# Fitting a helical minibinder to a bacterial GAF domain-containing protein

A protein surface that mixes small hydrophobic groups with amides, charges and exposed backbone poses a double problem: a binder must cover the nonpolar atoms without depriving the polar ones of partners. The site studied here, on a bacterial GAF domain-containing protein, was of this kind, formed by an N-terminal loop and the helix that followed it.

Target sequence: MTETLVLPETSDRATRYHALIPQIQALLQDEDDLIASLANTAAGLFQGLNVLWAGFYLVKHGGLVLGPFQGPIACTRIKLGDGVCGQSWAQRKTIIVDDVDDFPGHIACSAASKSEIVVPIIKQNQVVGVLDIDSIQPKNFSDIDRVALEDLSRILSTKF

Starting sequence of the 69-residue minibinder: VTFADLDKMNSAQNQAFLKRMKARVAELRKMGGKAAKQTEEALTLISRASFLVLRHQKEERRARGEIPQ

Co-folded model of the target and the binder:
């Protein structure tokens, strides 16, 4: 792997996404394989956002199954409606959790996680998976993250 | 600076440009809403150059035979 992300030095999240998302898009441009695409996307987000965990769960046989990720060991299976990922799947929308300790039904795959964003990946009006990002900082995610990561999820949907 | 100018840059030139533009956005943010148009224009150039830097790295490696076509 000789491609190197050019990450912004500033903490301005919007500017960081303007650099990060196009670089991930360029990595994906000629890649047709789903797993390779998700693996490099997880690596890009993990490095680019400096988060605890970034990765995917895939809808398989009526459940979410762990896909490519970066970070600590994670839950391998999540049911529809369970936890933030299962609720994002059921509701077909992005969920931002400012404090995981305040989220009813949170599934704590890592005790270090304090905040979370989960974005559904939707193809032809069906959720095919979710993007899940966890941080050790409370309130790490906002509408800025939602807009950028929903744009990324639309790009990723073309790989399914 | 135009998208055509960016398209002609190599990866190293794009990276230097990105560093300058990220610093410019930081300064424009200090000016607040008065600089909103200039900030949006700078962010647009950042997005284009960011796409090009990794795309150019990959194309350069492919041209050298280091990765498949």
């Amino acid at each position: 792997m000789t491609e190197t992300l050019v990450l912004p030095e500033t903490s301005d999240r919007a500017t960081r996404y303007h650099a990060l998302i196009p670089q991930i898009q360029a990595l994906l441009q000629d890649e047709d394989d789903l797993i390779a695409s998700l693996a490099n996307t997880a690596a890009g987000l993990f490095q680019g956002l400096n988060v605890l965990w970034a990765g995917f769960y895939l809808v398989k046989h009526g459940g979410l199954v762990l896909g490519p990720f970066q970070g600590p060991i994670a839950c391998t299976r999540i049911k529809l409606g369970d936890g933030v990922c299962g609720q994002s799947w059921a509701q077909r929308k992005t969920i931002i959790v400012d404090d995981v300790d305040d989220f009813p039904g949170h599934i704590a795959c890592s005790a270090a996680s304090k905040s979370e964003i989960v974005v559904p990946i939707i193809k032809q009006n069906q959720v095919v998976g979710v993007l899940d990002i966890d941080s050790i900082q409370p309130k790490n995610f906002s509408d800025i993250d939602r807009v950028a990561l929903e744009d990324l999820s639309r790009i990723l949907s073309t790989k399914f | 600076v135009t998208f055509a100018d960016l398209d002609k840059m190599n990866s190293a030139q794009n990276q230097a440009f990105l560093k300058r533009m990220k610093a410019r956005v930081a300064e424009l943010r200090k000016m607040g809403g008065k600089a909103a148009k200039q900030t949006e224009e700078a962010l647009t150039l950042i997005s284009r150059a960011s796409f090009l830097v990794l795309r150019h790295q990959k194309e350069e490696r492919r041209a050298r035979g280091e990765i498949p076509q």

The binder faced the site with its second and third helices. In each round, one swap was made in the parent sequence, meaning the best design up to that point, and the variant was compared with that parent. All structures were computational predictions, and all outcomes came from scoring their interfaces rather than from measurement.

## Helix 3 and the far end of the target helix

Round 1 tested F51→M, at a position where the binder's phenylalanine lay against target P22, Q25 and A26. The variant scored far below the parent sequence. It could not be placed reliably on the target, so its contacts were unknown. A flexible methionine may have been a poor substitute for a broad, rigid ring on this helical surface.

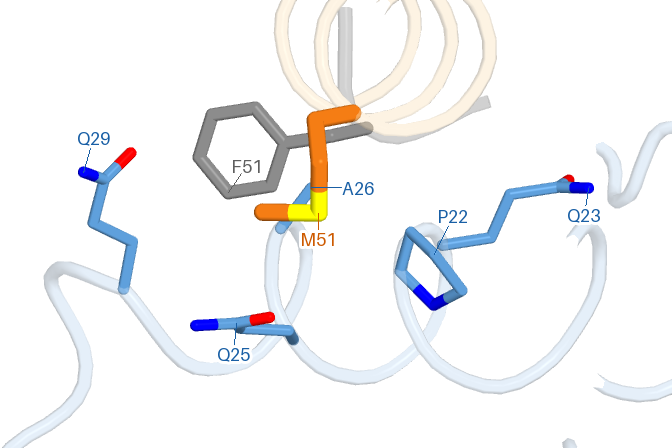
F51→M overlaid on the parent's pose near target P22, Q25 and A26, with the old side chain gray, the new one orange and target residues blue. Only one of the repeated predictions is pictured each time, with dashes for its possible hydrogen bonds; the text goes by what most predictions agree on, which may be fewer bonds.

In round 2, R62→D reversed the charge of a binder arginine that had no consistent contact with the target. This design was predicted to bind far worse, and its position on the target was uncertain. The parent's contacts did not explain the loss, although repulsion from nearby target D30 was a possibility.

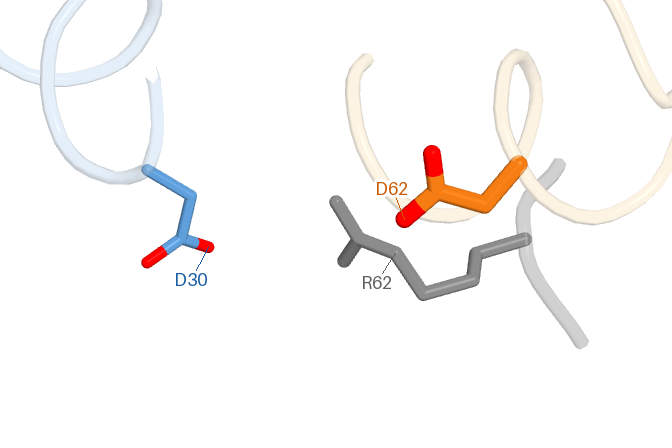
R62→D overlaid on the parent's pose beside target D30.

Round 3 replaced the same unengaged arginine with an aromatic residue, R62→Y. The result was far inferior by the score and yielded no dependable complex. Since tyrosine is neutral, charge repulsion alone could not account for both results at this position.

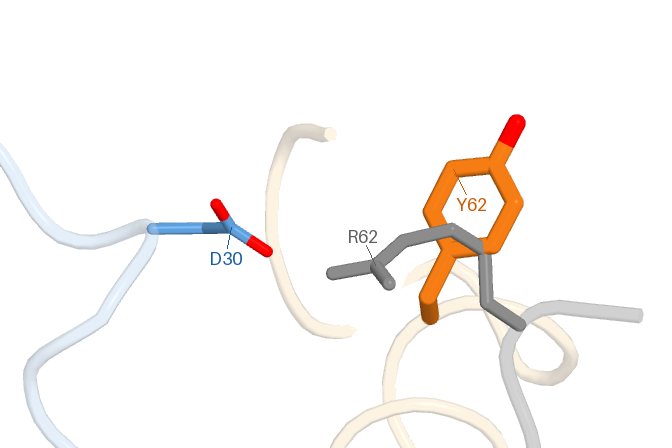
R62→Y and target D30, drawn in the parent's pose.

Round 4 made the swap L54→N, where the binder's leucine rested against target E3, Q23 and L27. It was expected to hurt binding greatly, and no clear binding geometry emerged. Asparagine is close to leucine in size, but its polar amide was probably ill suited to covering the target's L27.

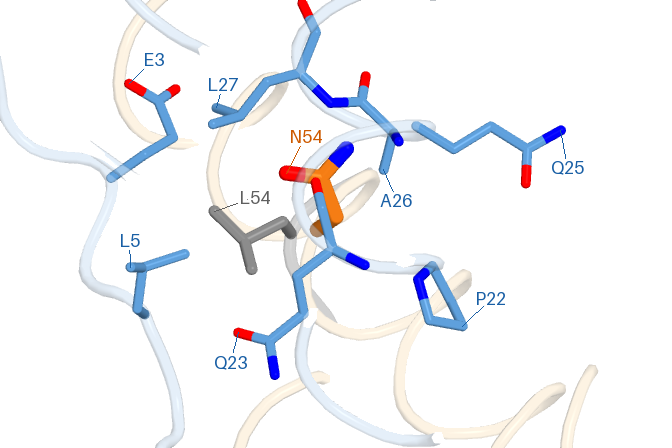
L54→N superimposed on the parent complex among target E3, Q23, A26 and L27.

The binder arginine changed in round 5, R55→V, only grazed target A26 and Q29. The variant fell far below the parent in score and lacked a trustworthy placement. Such marginal contacts offered little explanation, though valine's low preference for helices might have contributed.

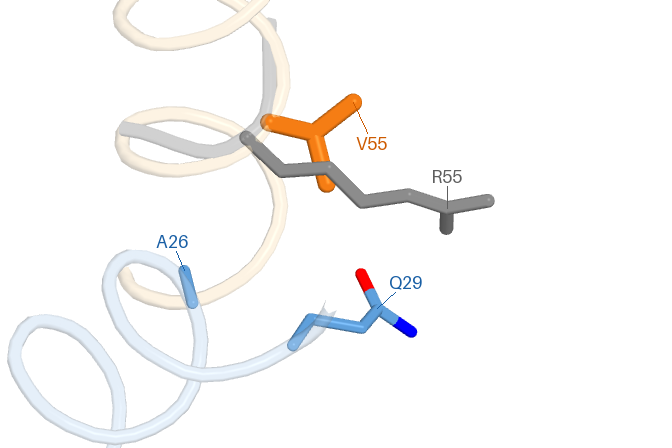
R55→V in the parent's pose, with target A26 and Q29.

## The charged edges of the site

Round 6 examined R61→K. The binder's arginine lay against target T2, hydrogen-bonded to it and formed a salt bridge with E3. The lysine variant was predicted to bind far worse, with no well-defined complex. Charge alone seemed insufficient, perhaps because arginine's longer reach and planar guanidinium group let it engage neighbouring residues at once.

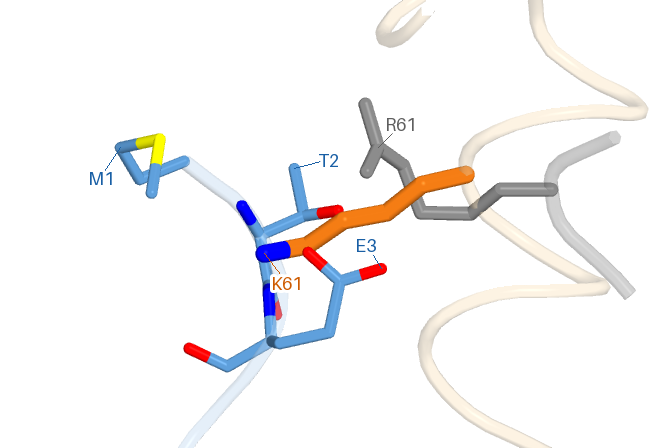
R61→K overlaid on the parent's pose beside target M1, T2 and E3.

In round 7, R29→N altered a helix 2 residue that formed a salt bridge with target D12 and a hydrogen bond with T15. By the score, the variant was far inferior. Its contacts could not be assigned, but a short, neutral asparagine could not supply the ion pair and probably fell short of both partners.

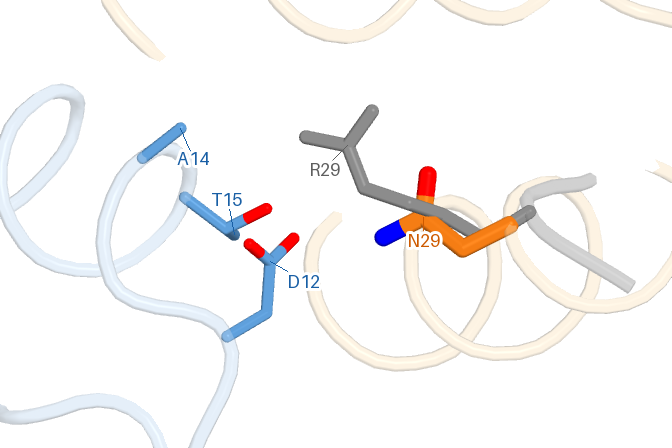
R29→N superimposed on the parent complex near target D12, A14 and T15.

Round 8 tried R62→M, returning to the binder arginine without a steady partner. It scored far below the parent, and the binder's placement was again unresolved. A long, flexible chain evidently did not stand in for arginine, which suggested a role for the positive charge that the contacts had not revealed.

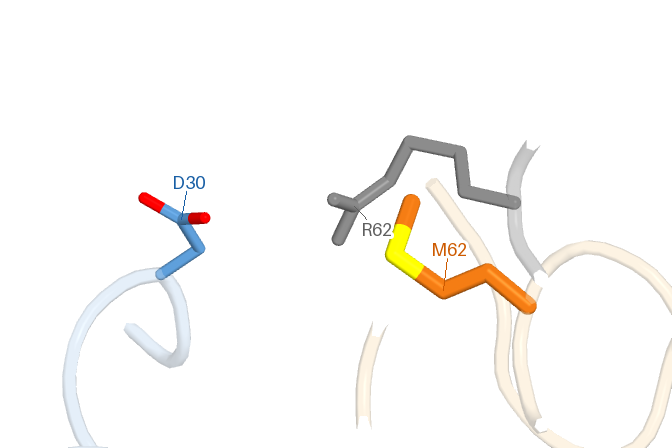
R62→M beside target D30, shown in the parent's pose.

## The central face of helix 3

Round 9 introduced S50→V, where the binder's serine sat against target A19, P22 and Q23. The swap was expected to hurt severely and gave no reliable bound model. Although alanine and proline are nonpolar neighbours, the gap between the helices may have been too narrow for a branched side chain.

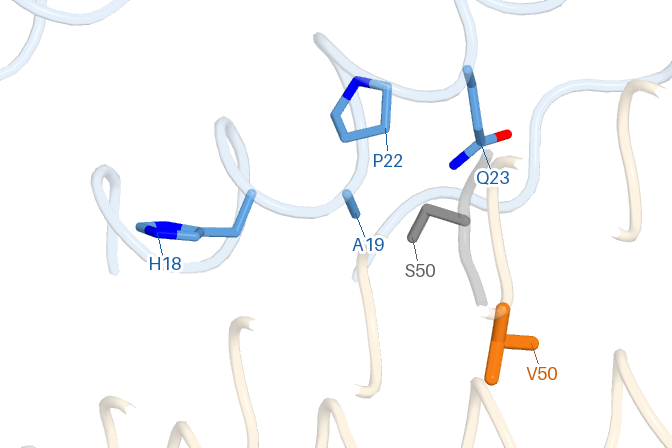
S50→V overlaid on the parent's pose among target H18, A19, P22 and Q23.

In round 10, S47→I replaced a binder serine that hydrogen-bonded to the backbone of target H18. Predicted binding was far worse, and the arrangement of the chains remained uncertain. Isoleucine has no hydroxyl to make that bond, and its bulk could also have held the helices apart.

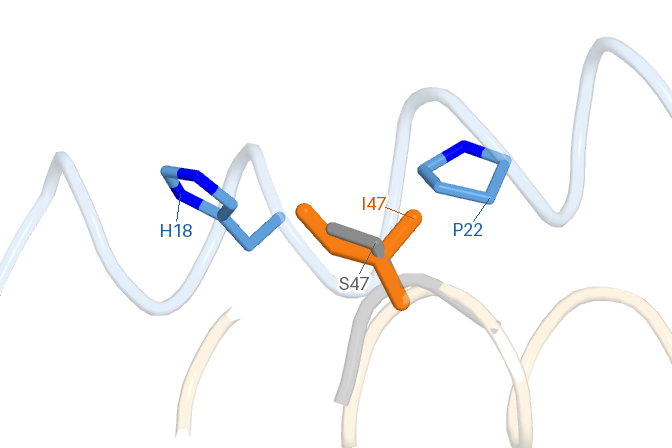
S47→I with target H18 and P22, drawn in the parent's pose.

Round 11 tested R55→M at the binder arginine that brushed target A26 and Q29. The variant was far inferior by the score, with no credible docked structure. Methionine suits helices well, so helix preference could not explain both swaps here. Arginine's charge or polarity might have mattered, but the contacts left the question open.

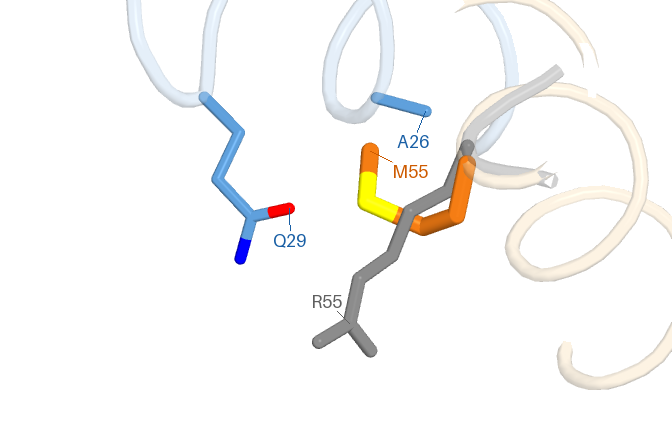
R55→M superimposed on the parent complex near target A26 and Q29.

Round 12 exchanged the binder leucine touching target E3, Q23 and L27 for its isomer, L54→I. This variant scored far above the parent and became the new parent sequence. Isoleucine kept those partners and added target A26. One helical turn away, binder K58 now lay against target E3 and hydrogen-bonded to the backbone of A26 and L27, while binder S50 lost contact with target P22, and binder V53 with target Q23. Moving the branch closer to the backbone probably preserved the hydrophobic character that asparagine had lacked while seating this end of helix 3 more snugly.

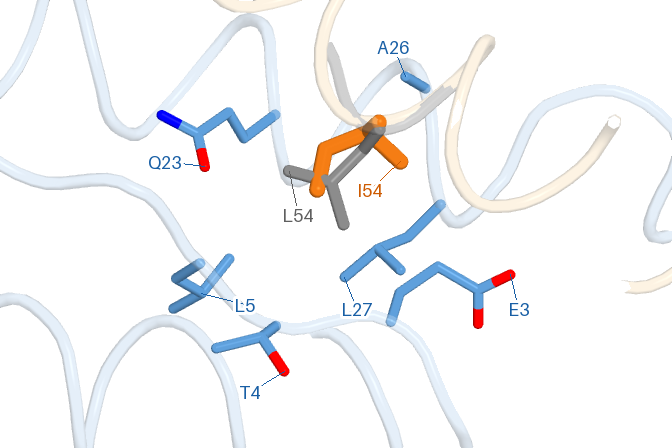
L54→I among target E3, L5, Q23, A26 and L27.

## The flanks of the central face

Round 13 applied R62→A to the parent carrying I54, in which binder R62 formed a salt bridge with target D30. The variant was predicted to bind worse. Alanine made no lasting contact with the target, and the missing ion pair was the likely cause. Every replacement tried here had removed the positive charge and lowered the score.

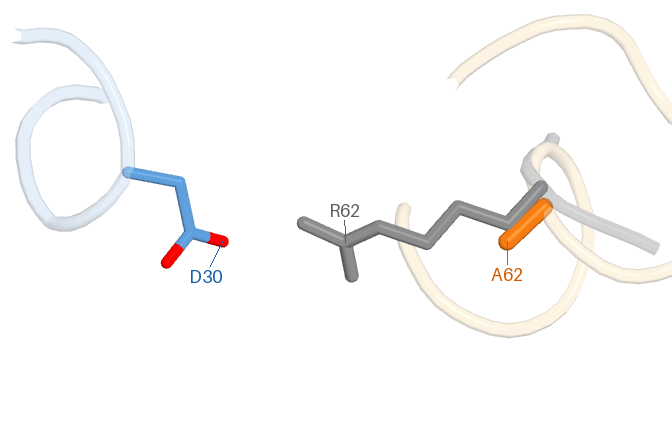
R62→A beside target D30.

In round 14, V25→Y enlarged a helix 2 residue that only lightly touched target T15. The design scored far below the parent and could not be positioned with confidence. A light contact need not imply spare room, and the tyrosine ring may have crowded either the target or the binder's own helices.

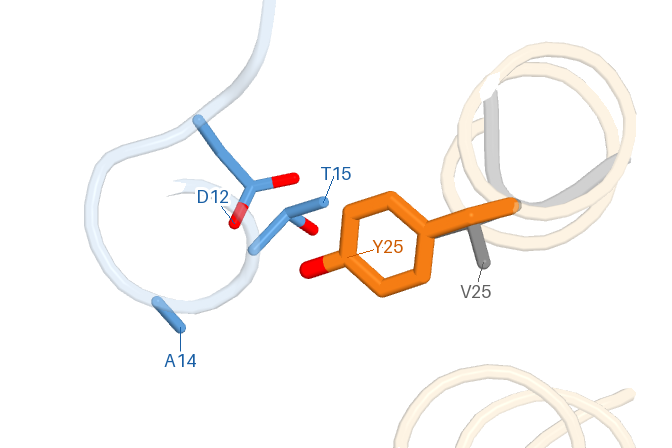
V25→Y overlaid on the parent's pose near target D12, A14 and T15.

Round 15 made the swap Q15→A in helix 2. This glutamine had touched target V6 in the starting design but had no steady partner in the current parent. The variant was superior by the score and was carried forward with I54. Alanine lay against target V6, and earlier contacts returned: binder L18 with target V6, binder S50 with target P22, and binder V53 with target Q23. A small, helix-favouring residue plausibly let helix 2 settle closer to the loop.

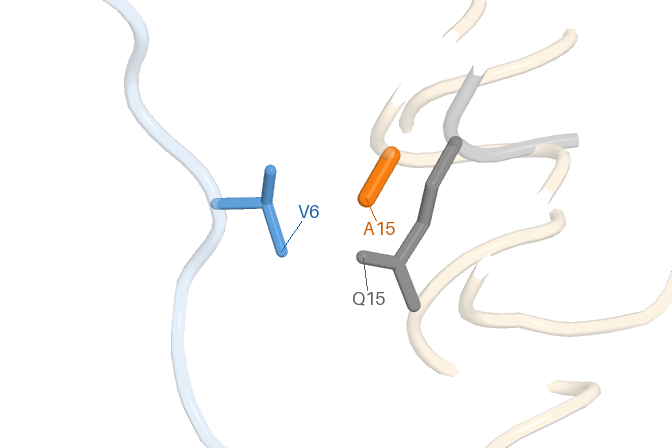
Q15→A next to target V6.

Round 16 tested I46→T, at a helix 3 isoleucine that covered target H18 and A19. This swap was expected to hurt greatly, and the modelled complex was too uncertain to interpret. Threonine is similarly branched but smaller and more polar, so a loss of hydrophobic packing was a reasonable inference.

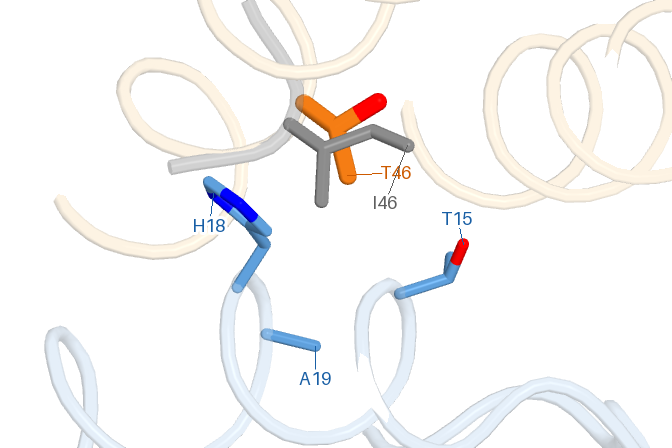
I46→T in the parent's pose, with target T15, H18 and A19.

## Where the target's loop meets its helix

In round 17, I54→K changed the binder residue that by then touched target E3 and L5 in the loop and Q23, A26 and L27 in the helix. The variant was predicted to bind far worse and had no settled orientation. Any attraction to E3 was probably outweighed by the cost of burying a charge beside leucines. Like the asparagine result, this pointed to a need for a nonpolar side chain.

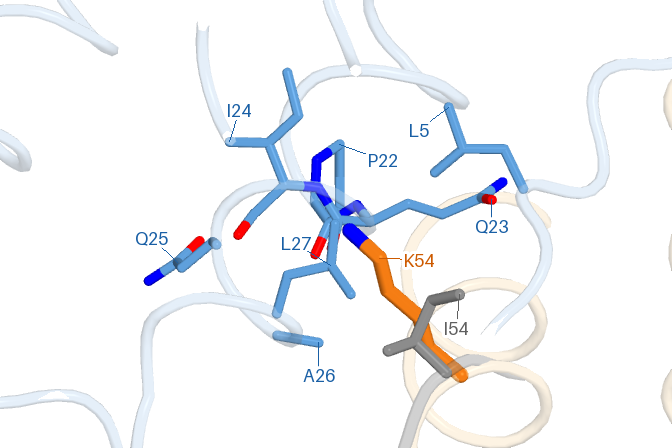
I54→K superimposed on the parent complex among target L5, Q23, A26 and L27.

Round 18 examined K58→R, where the binder's lysine rested on target E3 and hydrogen-bonded to the backbone of A26 and L27. The variant scored about level with the parent, which was retained. Arginine kept the E3 contact and the L27 bond and added a salt bridge to E3, but the A26 bond disappeared, as did the bridge from binder R62 to target D30. The gains and losses appeared to cancel.

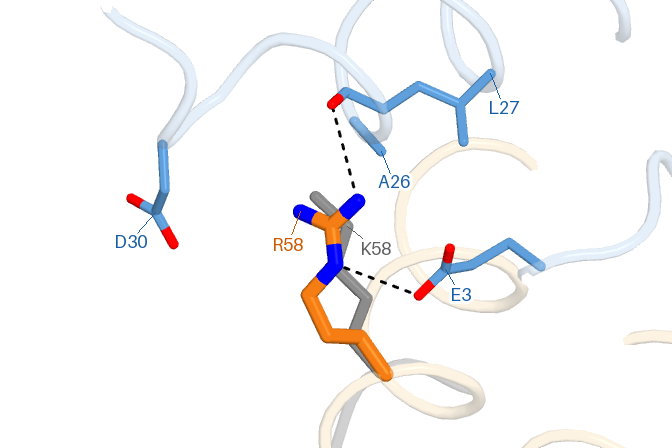
K58→R with target E3, A26, L27 and D30.

Round 19 introduced K22→F in helix 2, where the lysine had leaned on target P8. The design was predicted to bind better and became the parent sequence. Phenylalanine retained P8 and also reached target V6, L7 and A19. Elsewhere, binder S50 gained a hydrogen bond to target Q23, and binder F51 lost its contact with target P22. The ring probably helped by covering a nonpolar patch shared between the loop and the helix.

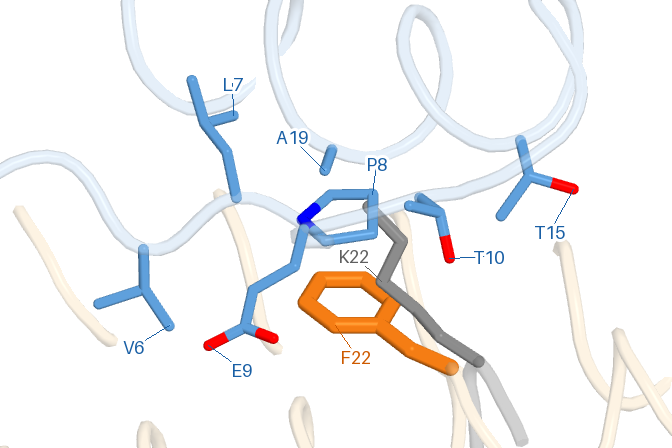
K22→F among target V6, L7, P8 and A19.

## The interface as a whole

The best design overall carried Q15→A + K22→F + L54→I and scored far above the starting design.

Its sequence: VTFADLDKMNSAQNAAFLKRMFARVAELRKMGGKAAKQTEEALTLISRASFLVIRHQKEERRARGEIPQ

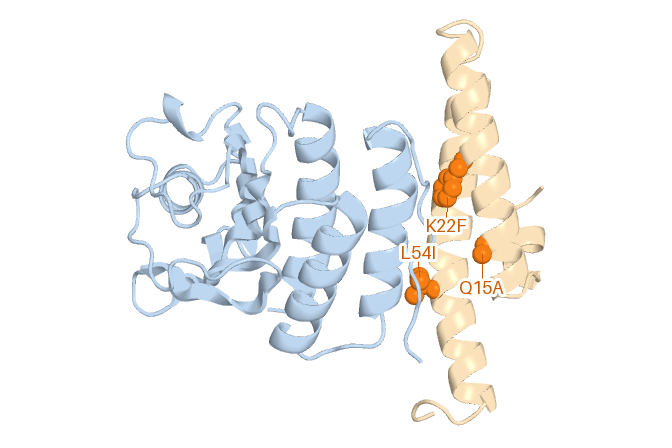
The final complex, with the target pale blue, the binder pale orange and the changed side chains A15, F22 and I54 as orange spheres.

The predictions favoured a closely fitted nonpolar centre. On helix 3, this meant isoleucine at 54 between the target's loop and helix, isoleucine at 46 over target H18 and A19, and phenylalanine at 51 against target Q25, A26 and Q29. On helix 2, a small alanine at 15 joined L18 on target V6, while an aromatic ring at 22 spanned loop and helix. Small hydrogen-bonding serines were preferred at binder positions 47 and 50.

Around that centre, the predictions favoured positive residues: binder R29, R61 and R62 paired with target D12, E3 and D30, respectively. Lysine and arginine served about equally at 58, whereas 61 called for arginine, as did 55 for reasons the contacts did not show. The changes to avoid were polar or charged residues at 54, threonine at 46, methionine at 51, added bulk at 25, 47 or 50, and removal of the peripheral arginines. Many of these preferences were tested only in the starting design, and with few alternatives, but together they described a binder with compact hydrophobic packing in the middle and basic side chains facing the target's acidic edges.